# Single edits to a minibinder against a MarR-family regulator

Target, a MarR-family DNA-binding transcriptional regulator from Eubacteriales: MKICIDMKELDKVAYELHKKLFAKITEGIDIPVTSTQIYMLFYIRTQEQCMVSDIANYLGVTMGAVTSLVDRLFDFGLVNRYRSEIDRRQVIIKLSEKGGDLLKKIDMKRMELFDYYTKDVDKEDLNYLNDVMDKIIMKILNS

Starting minibinder, 64 residues: SFSDSFLKAFDSFLKTILKEHPKLVENFEEAVEEYKKGDKEGEEILKSYVSRFGFYFFFYFFPP

Here is the predicted structure of the unmutated complex.
């Protein structure tokens, strides 16, 4: 049997859900950060040394686009920039204290959202889903 | 390939996040049945759901 699915509707619903969830995790944050900038901040937090090229590869965008996004985060006081001592053409990006505090607030909201959306899911199913998704993420990151 | 345990867990997840869109959940469940019969179109539909809604699971449950 052929399943009839409107992929445009699927994309629309996924996008609407993304916007709704993003608004919820940034609730109470008065800095106008985009979802891409939030993803970039999370990535920077995981790295001992994070260069513009690392961010560009992570996000799948040009280095020019990353530079523009980083400039906005710097203007908000969320990151600091340093020249690499090894290669002065490279700029190292680090979270500021304010950037770290912003991500902690978002993490608290993410945990609230996790509890809300998973309260009716069996814990065994949730643990299995988490394990599978972690393996998928590791494959993506290591390819 | 998708195991039965994964598809069951993902269906429960979709029912929670898509409760205002029950037709989309129904379509996912139909795709699961076709996938179990070896249908490639069913498999592609399942991949489409995972790629579109798995991200929210990644972001909220698998912080970078």
């Amino acid at each position: 049997m052929k399943i009839c699915i409107d992929m445009k509707e699927l994309d629309k619903v996924a996008y609407e859900l993304h916007k709704k969830l993003f608004a919820k995790i940034t609730e109470g944050i008065d800095i106008p950060v985009t979802s891409t900038q939030i993803y970039m901040l999370f990535y920077i937090r995981t790295q001992e040394q994070c260069m513009v090229s690392d961010i560009a590869n992570y996000l799948g965008v040009t280095m020019g686009a990353v530079t523009s996004l980083v400039d906005r985060l710097f203007d908000f006081g969320l990151v600091n920039r340093y020249r690499s001592e090894i290669d002065r053409r490279q700029v190292i990006i680090k979270l500021s204290e304010k950037g770290g505090d912003l991500l902690k607030k978002i993490d608290m909201k993410r945990m609230e959202l996790f509890d809300y959306y998973t309260k009716d899911v069996d814990k065994e199913d949730l643990n299995y889903l988490n394990d599978v998704m972690d393996k998928i993420i590791m494959k993506i990151l290591n390819s | 390939s998708f195991s039965d345990s994964f598809l069951k867990a993902f269906d429960s997840f979709l029912k929670t996040i898509l409760k205002e869109h029950p037709k989309l959940v129904e379509n996912f469940e139909e795709a699961v049945e076709e996938y179990k019969k070896g249908d490639k179109e069913g498999e592609e539909i399942l991949k489409s759901y995972v790629s579109r809604f798995g991200f929210y699971f990644f972001f909220y449950f698998f912080p970078p």

The site was largely helical and hydrophobic. Binder helix 1 lay against target Tyr117, Tyr128 and Leu129, while helix 2 followed the target's N-terminal segment. Helix 3 ran from that segment past target Leu10 and Ala14, ending in an aromatic cluster that reached target Leu21, Tyr39, Phe114 and Met133.

All structures and binding effects described here were computed, not measured. Each candidate carried one edit and was compared with the parent sequence, the best design up to that point.

## 1. F59I

F59I, in helix 3, scored about level with the parent sequence and was not kept. Binder Phe59 had rested against target Tyr39 and Phe42, with a backbone hydrogen bond to Arg110. Isoleucine gave up Phe42 but retained the rest. A backbone bond needs no particular side chain, which may be why a smaller hydrophobic residue sufficed.

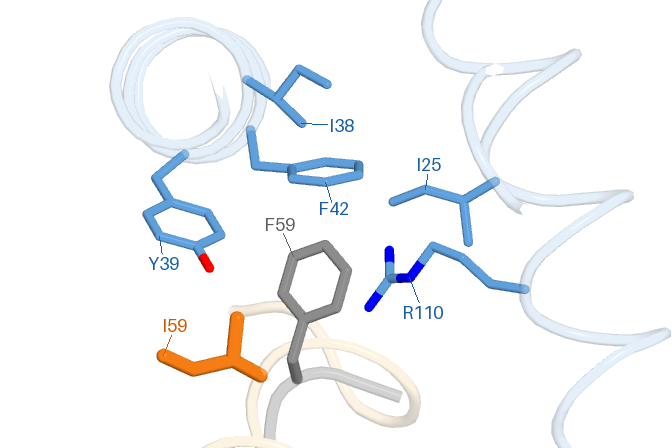
F59I is shown with the old side chain in gray, the new one in orange, and target Ile25, Ile38, Tyr39, Phe42 and Arg110 in blue. These views use one predicted model apiece and draw its polar contacts as dashes; only those that persist from model to model count as bonds in the text.

## 2. K19D

The loop edit K19D left predicted binding essentially unchanged, so lysine stayed. Binder Lys19 had only grazed target Tyr116, and aspartate made no lasting contact. Elsewhere, binder Ser12 met target Val121. Tolerance of a charge reversal suggested that position 19 contributed little to the interface.

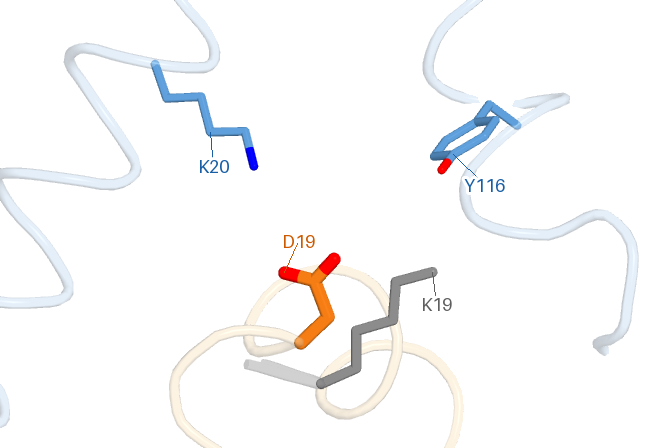
K19D is shown with target Lys20 and Tyr116.

## 3. F55A

F55A, in helix 3, was predicted to strengthen binding and was carried forward. Binder Phe55 had no persistent partner on the target, and alanine merely brushed target Met133. These contacts did not explain the gain, although removing a bulky, unused ring may have let neighboring residues settle better.

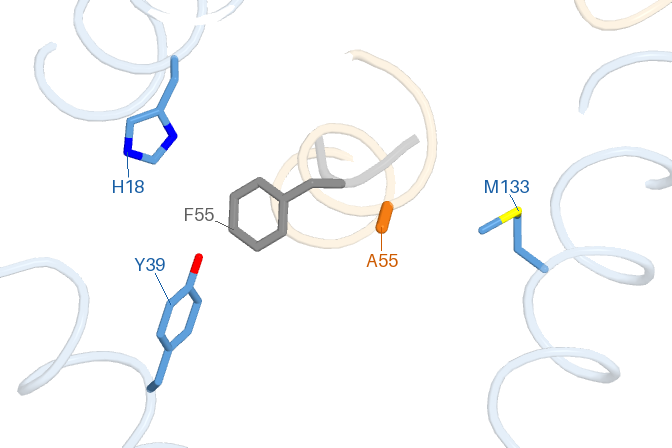
F55A appears with target His18, Tyr39 and Met133.

## 4. F61W

The candidate with F61W scored below the parent sequence and was dropped. At the end of helix 3, binder Phe61 had nestled among target Leu21, Leu113, Phe114 and Tyr117. Tryptophan only skimmed target Arg110, and binder Phe62 also lost target Phe114. The larger indole probably could not fit the hydrophobic pocket that held the phenyl ring.

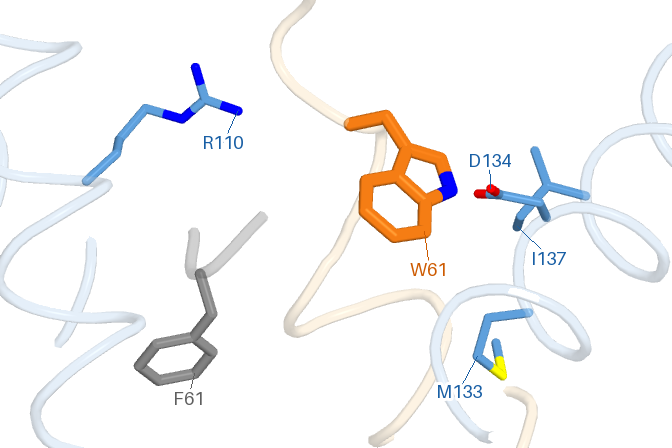
F61W is shown with target Arg110, Met133, Asp134 and Ile137, with the old binder laid onto the new pose.

## 5. P63L

P63L, in the C-terminal loop, was predicted to destabilize the complex, and proline was retained. Binder Pro63 had leaned on target Arg110, whereas leucine formed a backbone hydrogen bond to it. Proline restricts backbone motion, so a looser tail may have cost more than the new bond returned.

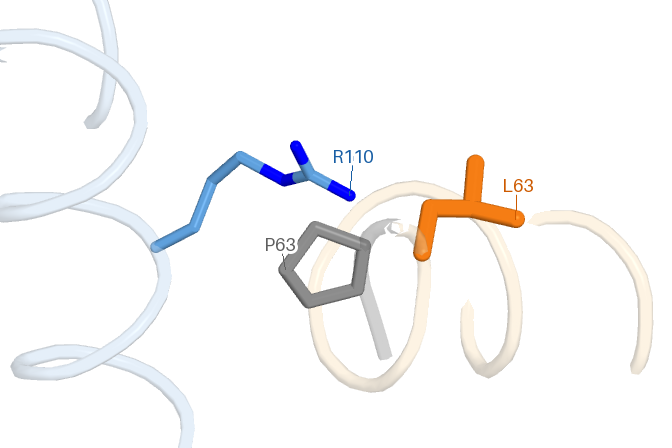
P63L is drawn beside target Arg110.

## 6. Y60G

Predicted binding weakened with Y60G in helix 3, and the edit was set aside. Binder Tyr60 had hydrogen-bonded to target His18 and pressed against His18, Leu21, Phe22 and Ile25. The glycine candidate could not be placed reliably, leaving its contacts uncertain. Losing the ring was a plausible cause, as was glycine's poor tendency to form helices.

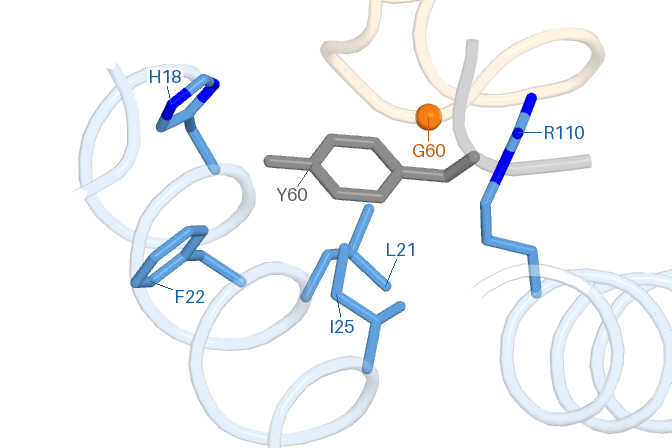
Y60G appears with target His18, Leu21, Phe22, Ile25 and Arg110.

## 7. H21N

H21N, in the loop after helix 1, scored below the parent sequence and was discarded. Both histidine and asparagine touched target Val13, so the contacts offered no clear reason. A small polar amide may cover a valine less well than an imidazole ring does.

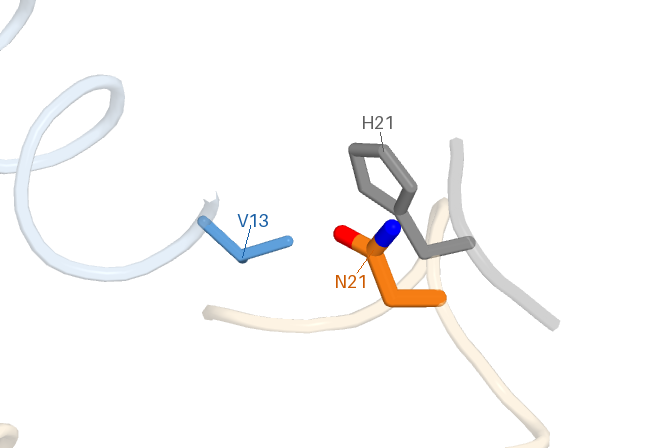
H21N is shown next to target Val13.

## 8. I17M

The helix 1 edit I17M was predicted to weaken binding and was not adopted. Binder Ile17 had contacted target Leu17, and methionine reached target Leu21 and Tyr117 as well. However, binder Phe6 lost target Val132, and binder Pro63 lost target Arg110. The longer, more flexible side chain may have gained local reach at the expense of the overall fit.

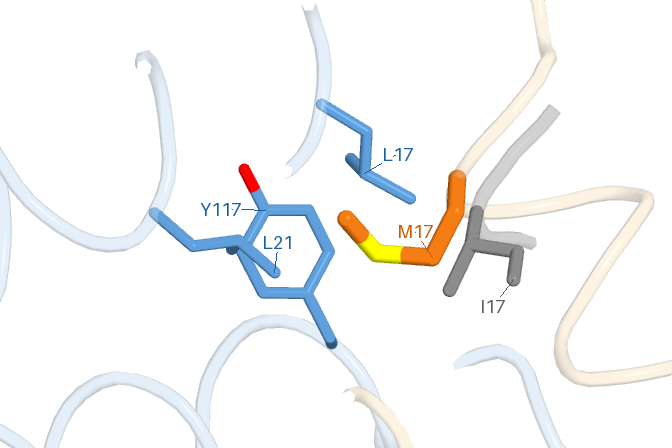
I17M is drawn with target Leu17, Leu21 and Tyr117.

## 9. P64W

P64W, at the binder's C-terminus, was predicted to destabilize the complex, so the parent sequence stood. Tryptophan lay against target Arg110, which proline had only grazed. Binder Glu41 gained a salt bridge to target Lys2 and binder Phe62 met target Met133, while binder Ser3 lost its hydrogen bond to target Tyr128. These mixed changes did not account for the outcome, though proline's rigidity may again have mattered.

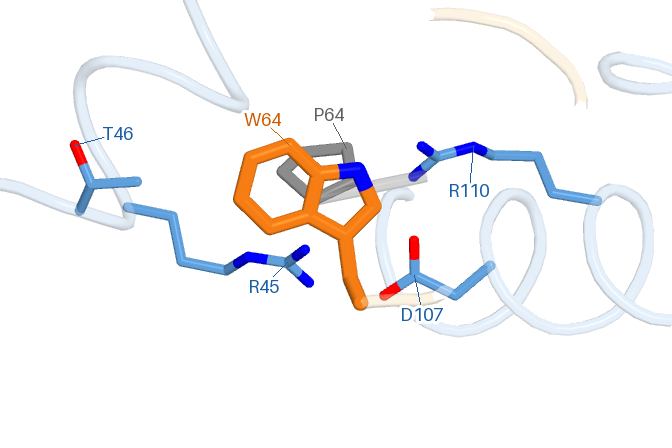
P64W appears with target Arg45, Thr46, Asp107 and Arg110, with the old binder superimposed on the new pose.

## 10. T16V

With T16V in helix 1, the candidate scored on a par with the parent sequence and was not kept. Valine, shaped like threonine but lacking its hydroxyl, retained target Tyr117 and added Thr118.

Binder Lys8 gained target Tyr128, binder Phe57 gained target His18, and binder Ala9 shifted from target Leu129 to Val132. Meanwhile, binder Ser3 lost its hydrogen bond to target Tyr128, and binder Phe6 lost target Val132. The gains and losses apparently balanced.

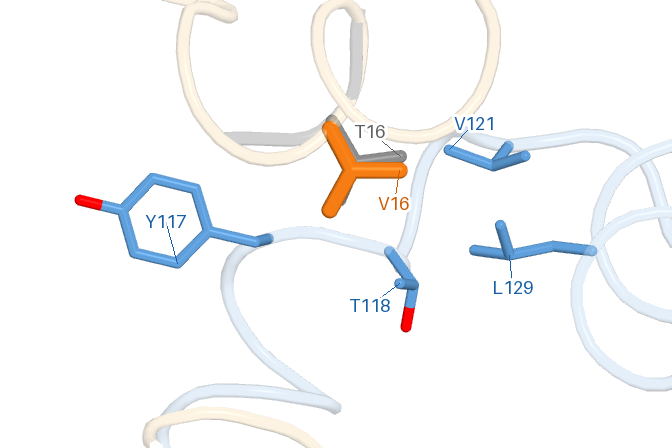
T16V is shown with target Tyr117, Thr118, Val121 and Leu129, with the old binder overlaid on the new pose.

## 11. Y56I

Y56I, in helix 3, was predicted to stabilize the complex and joined F55A in the parent sequence. Binder Tyr56 had made only glancing contact with target Tyr39, whereas isoleucine sat against target Ala14 and Leu17. A compact aliphatic side chain probably matched this nonpolar patch better.

Nearby, binder Phe57, Phe59 and Phe62 gained target Met133, Ser35 and Asp134, respectively. Binder Phe62 lost target Phe114, and binder Pro63 lost target Arg110.

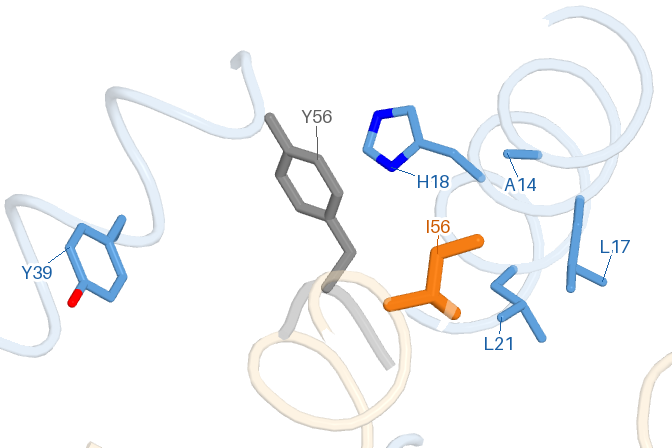
Y56I is drawn with target Ala14, Leu17, His18, Leu21 and Tyr39.

## 12. Y60G

Repeated with binder Ile56 in place, Y60G scored below the parent sequence and was dropped. Binder Tyr60 had covered target His18, Leu21, Phe22 and Ile25, hydrogen-bonding to His18 and to the backbone of His18 and Phe22. Glycine scarcely reached target Ile25 and Arg110. Binder Phe59 also lost target Ser35, and binder Phe62 lost target Asp134. A penalty in both backgrounds suggested that the tyrosine anchored this end of the helix.

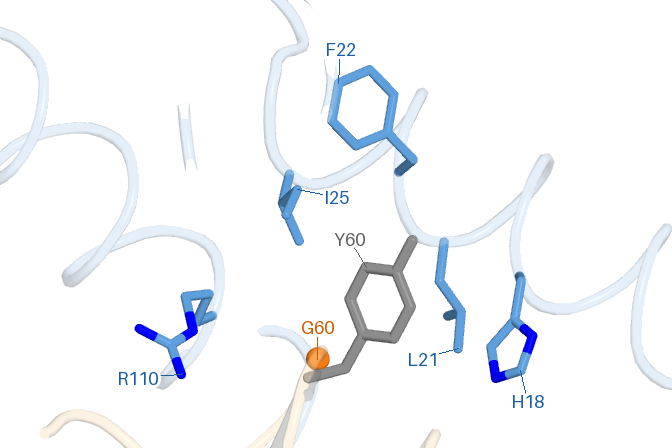
Y60G is shown among target His18, Leu21, Phe22, Ile25 and Arg110.

## 13. S5K

The helix 1 edit S5K scored above the parent sequence and was kept. Serine and lysine both contacted target Tyr128. Elsewhere, binder Phe2 gained target Ile140, and binder Phe6 exchanged target Val132 for Met133 and Ile136. Binder Phe58 and Phe62 lost target Ile137 and Asp134, respectively. Lysine favors helices more than serine does, and its longer chain may have helped seat helix 1 against the hydrophobic surface.

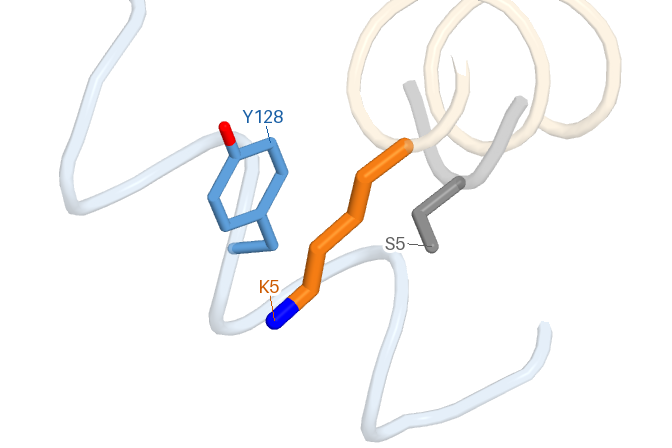
S5K appears beside target Tyr128.

## 14. F62S

F62S, in the C-terminal loop, was predicted to strengthen binding and entered the parent sequence. Binder Phe62 had rested on target Asn130 and made a backbone hydrogen bond to target Arg110. Serine gave up that packing, preserved the backbone bond and added a side-chain hydrogen bond to Arg110. A small hydroxyl-bearing residue probably suited these polar neighbors better than a phenyl ring.

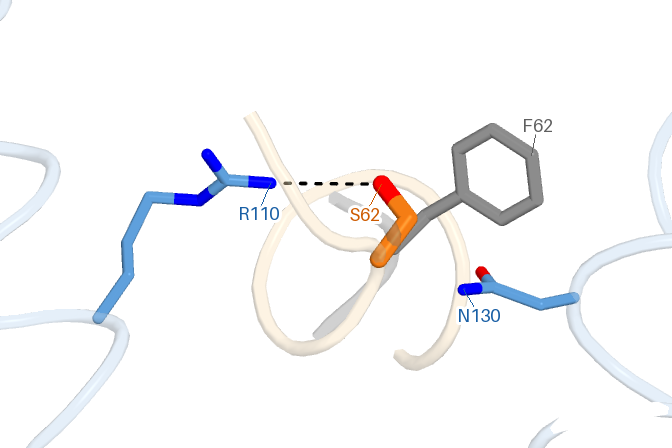
F62S is drawn with target Arg110 and Asn130.

## 15. T16V

In the updated parent sequence, T16V had no appreciable effect on predicted binding, and threonine stayed. Binder Thr16 now hydrogen-bonded to the backbone of target Tyr117 while touching Tyr117 and Val121. Valine kept the packing without the bond, suggesting that shape mattered more here than the hydroxyl.

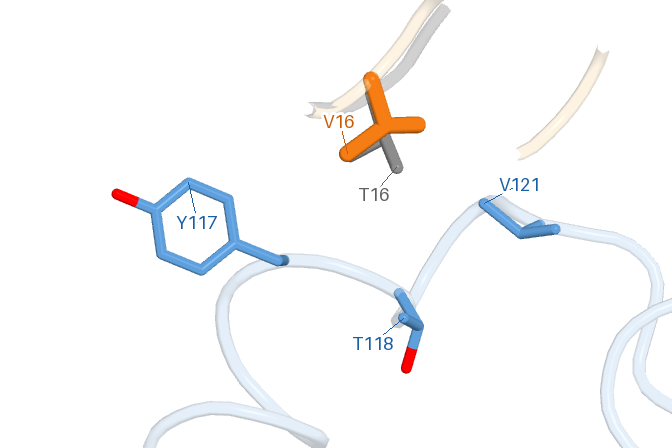
T16V appears with target Tyr117, Thr118 and Val121.

## 16. Y49W

The candidate carrying Y49W in helix 3 scored about the same as the parent sequence and was not adopted. Binder Tyr49 had spanned target Ile5 and Leu10, while tryptophan contacted Leu10 alone. Either aromatic ring seemed adequate, in contrast to binder position 61.

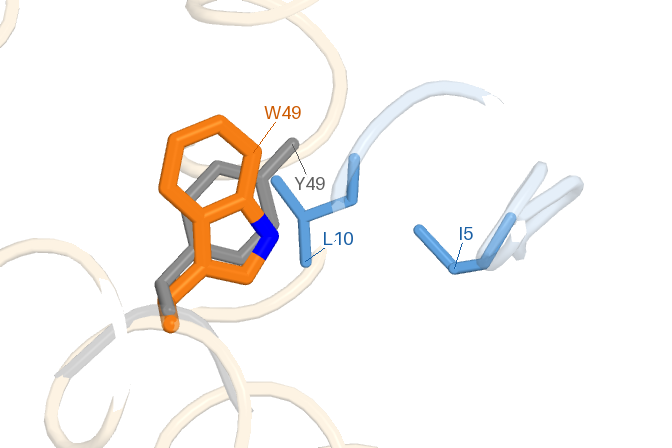
Y49W is shown with target Ile5 and Leu10.

## 17. K5H

K5H, in helix 1, left the predicted stability of the complex about the same, so lysine remained. Histidine kept the contact with target Tyr128 and added a hydrogen bond to target Asp125, while binder Ser3 gained one to Tyr128. Such bonds may have added little because polar groups must give up water to form them.

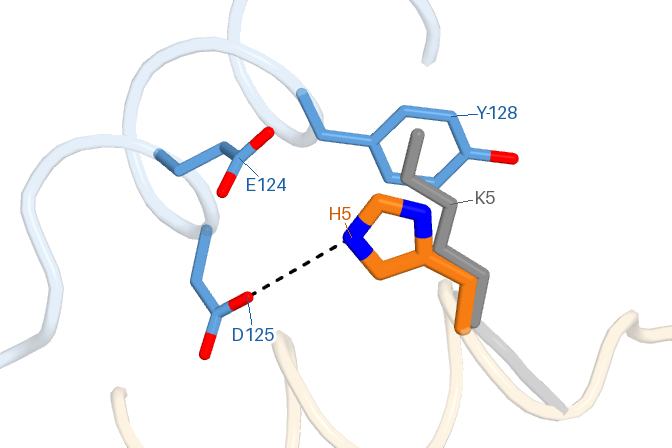
K5H is drawn with target Glu124, Asp125 and Tyr128.

## 18. F57L

F57L, in helix 3, was predicted to weaken binding and was discarded. Binder Phe57 had stretched across target Leu129, Asn130 and Met133, and leucine no longer reached Asn130. Binder Phe2 also lost target Ile140, binder Pro63 lost target Asn130, and binder Thr16 lost its hydrogen bond to the backbone of target Tyr117. The broad ring may have helped position the whole binder.

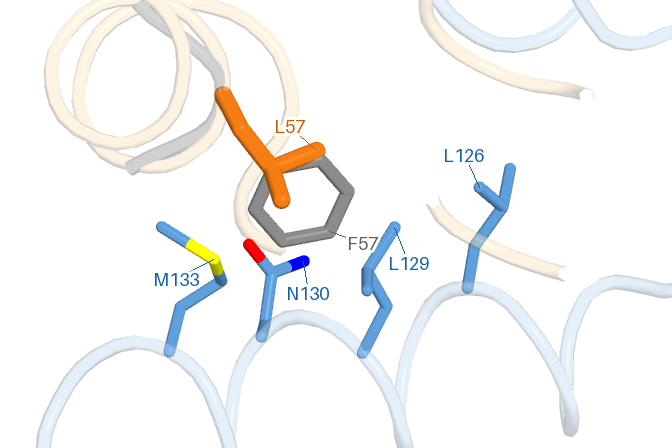
F57L appears with target Leu126, Leu129, Asn130 and Met133.

## 19. F58V

The helix 3 edit F58V scored above the parent sequence and was retained. Binder Phe58 had contacted target Tyr39 and Asp134. Valine kept Asp134 and traded Tyr39 for target Met133. The smaller branched side chain may have fitted more comfortably against that methionine.

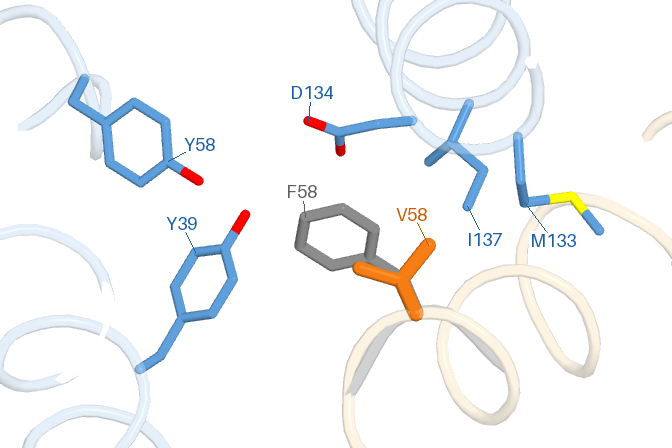
F58V is shown with target Tyr39, Tyr58, Met133, Asp134 and Ile137.

## The final design and what the target favors

The best design combined S5K, F55A, Y56I, F58V and F62S. It scored far above the start, and its interface was predicted with confidence.

Final sequence: SFSDKFLKAFDSFLKTILKEHPKLVENFEEAVEEYKKGDKEGEEILKSYVSRFGAIFVFYFSPP

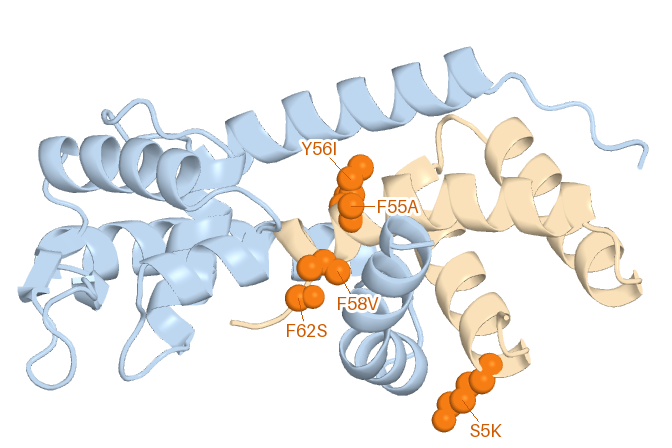
The final complex is shown with the target in pale blue, the binder in pale orange, and side chains that differ from the start as orange spheres.

The predictions favored selectively placed aromatic anchors on helix 3. These were binder Phe57 against target Leu129 and Met133, binder Tyr60 against target His18, Leu21, Phe22 and Ile25, and binder Phe61 among target Leu21, Leu113, Phe114 and Tyr117. Around them, smaller binder residues were preferred: alanine at 55, branched aliphatic residues at 56 and 58, and serine at 62, which in the final model hydrogen-bonded to target Asn130 and, through its backbone, to Arg110.

On helix 1, lysine or histidine served at position 5, and threonine or valine at 16. Binder Phe6, Phe10, Phe13 and Phe53 supplied further hydrophobic packing, and binder Arg52 formed a salt bridge with target Asp11, although no edit tested these positions.

The predictions argued against shrinking binder Phe57 to leucine, stripping Tyr60 of its side chain, or enlarging Phe61 to tryptophan. They also preferred binder Ile17, His21, Pro63 and Pro64 to the replacements tried. Overall, they favored side chains matched to the local space and polarity over added bulk.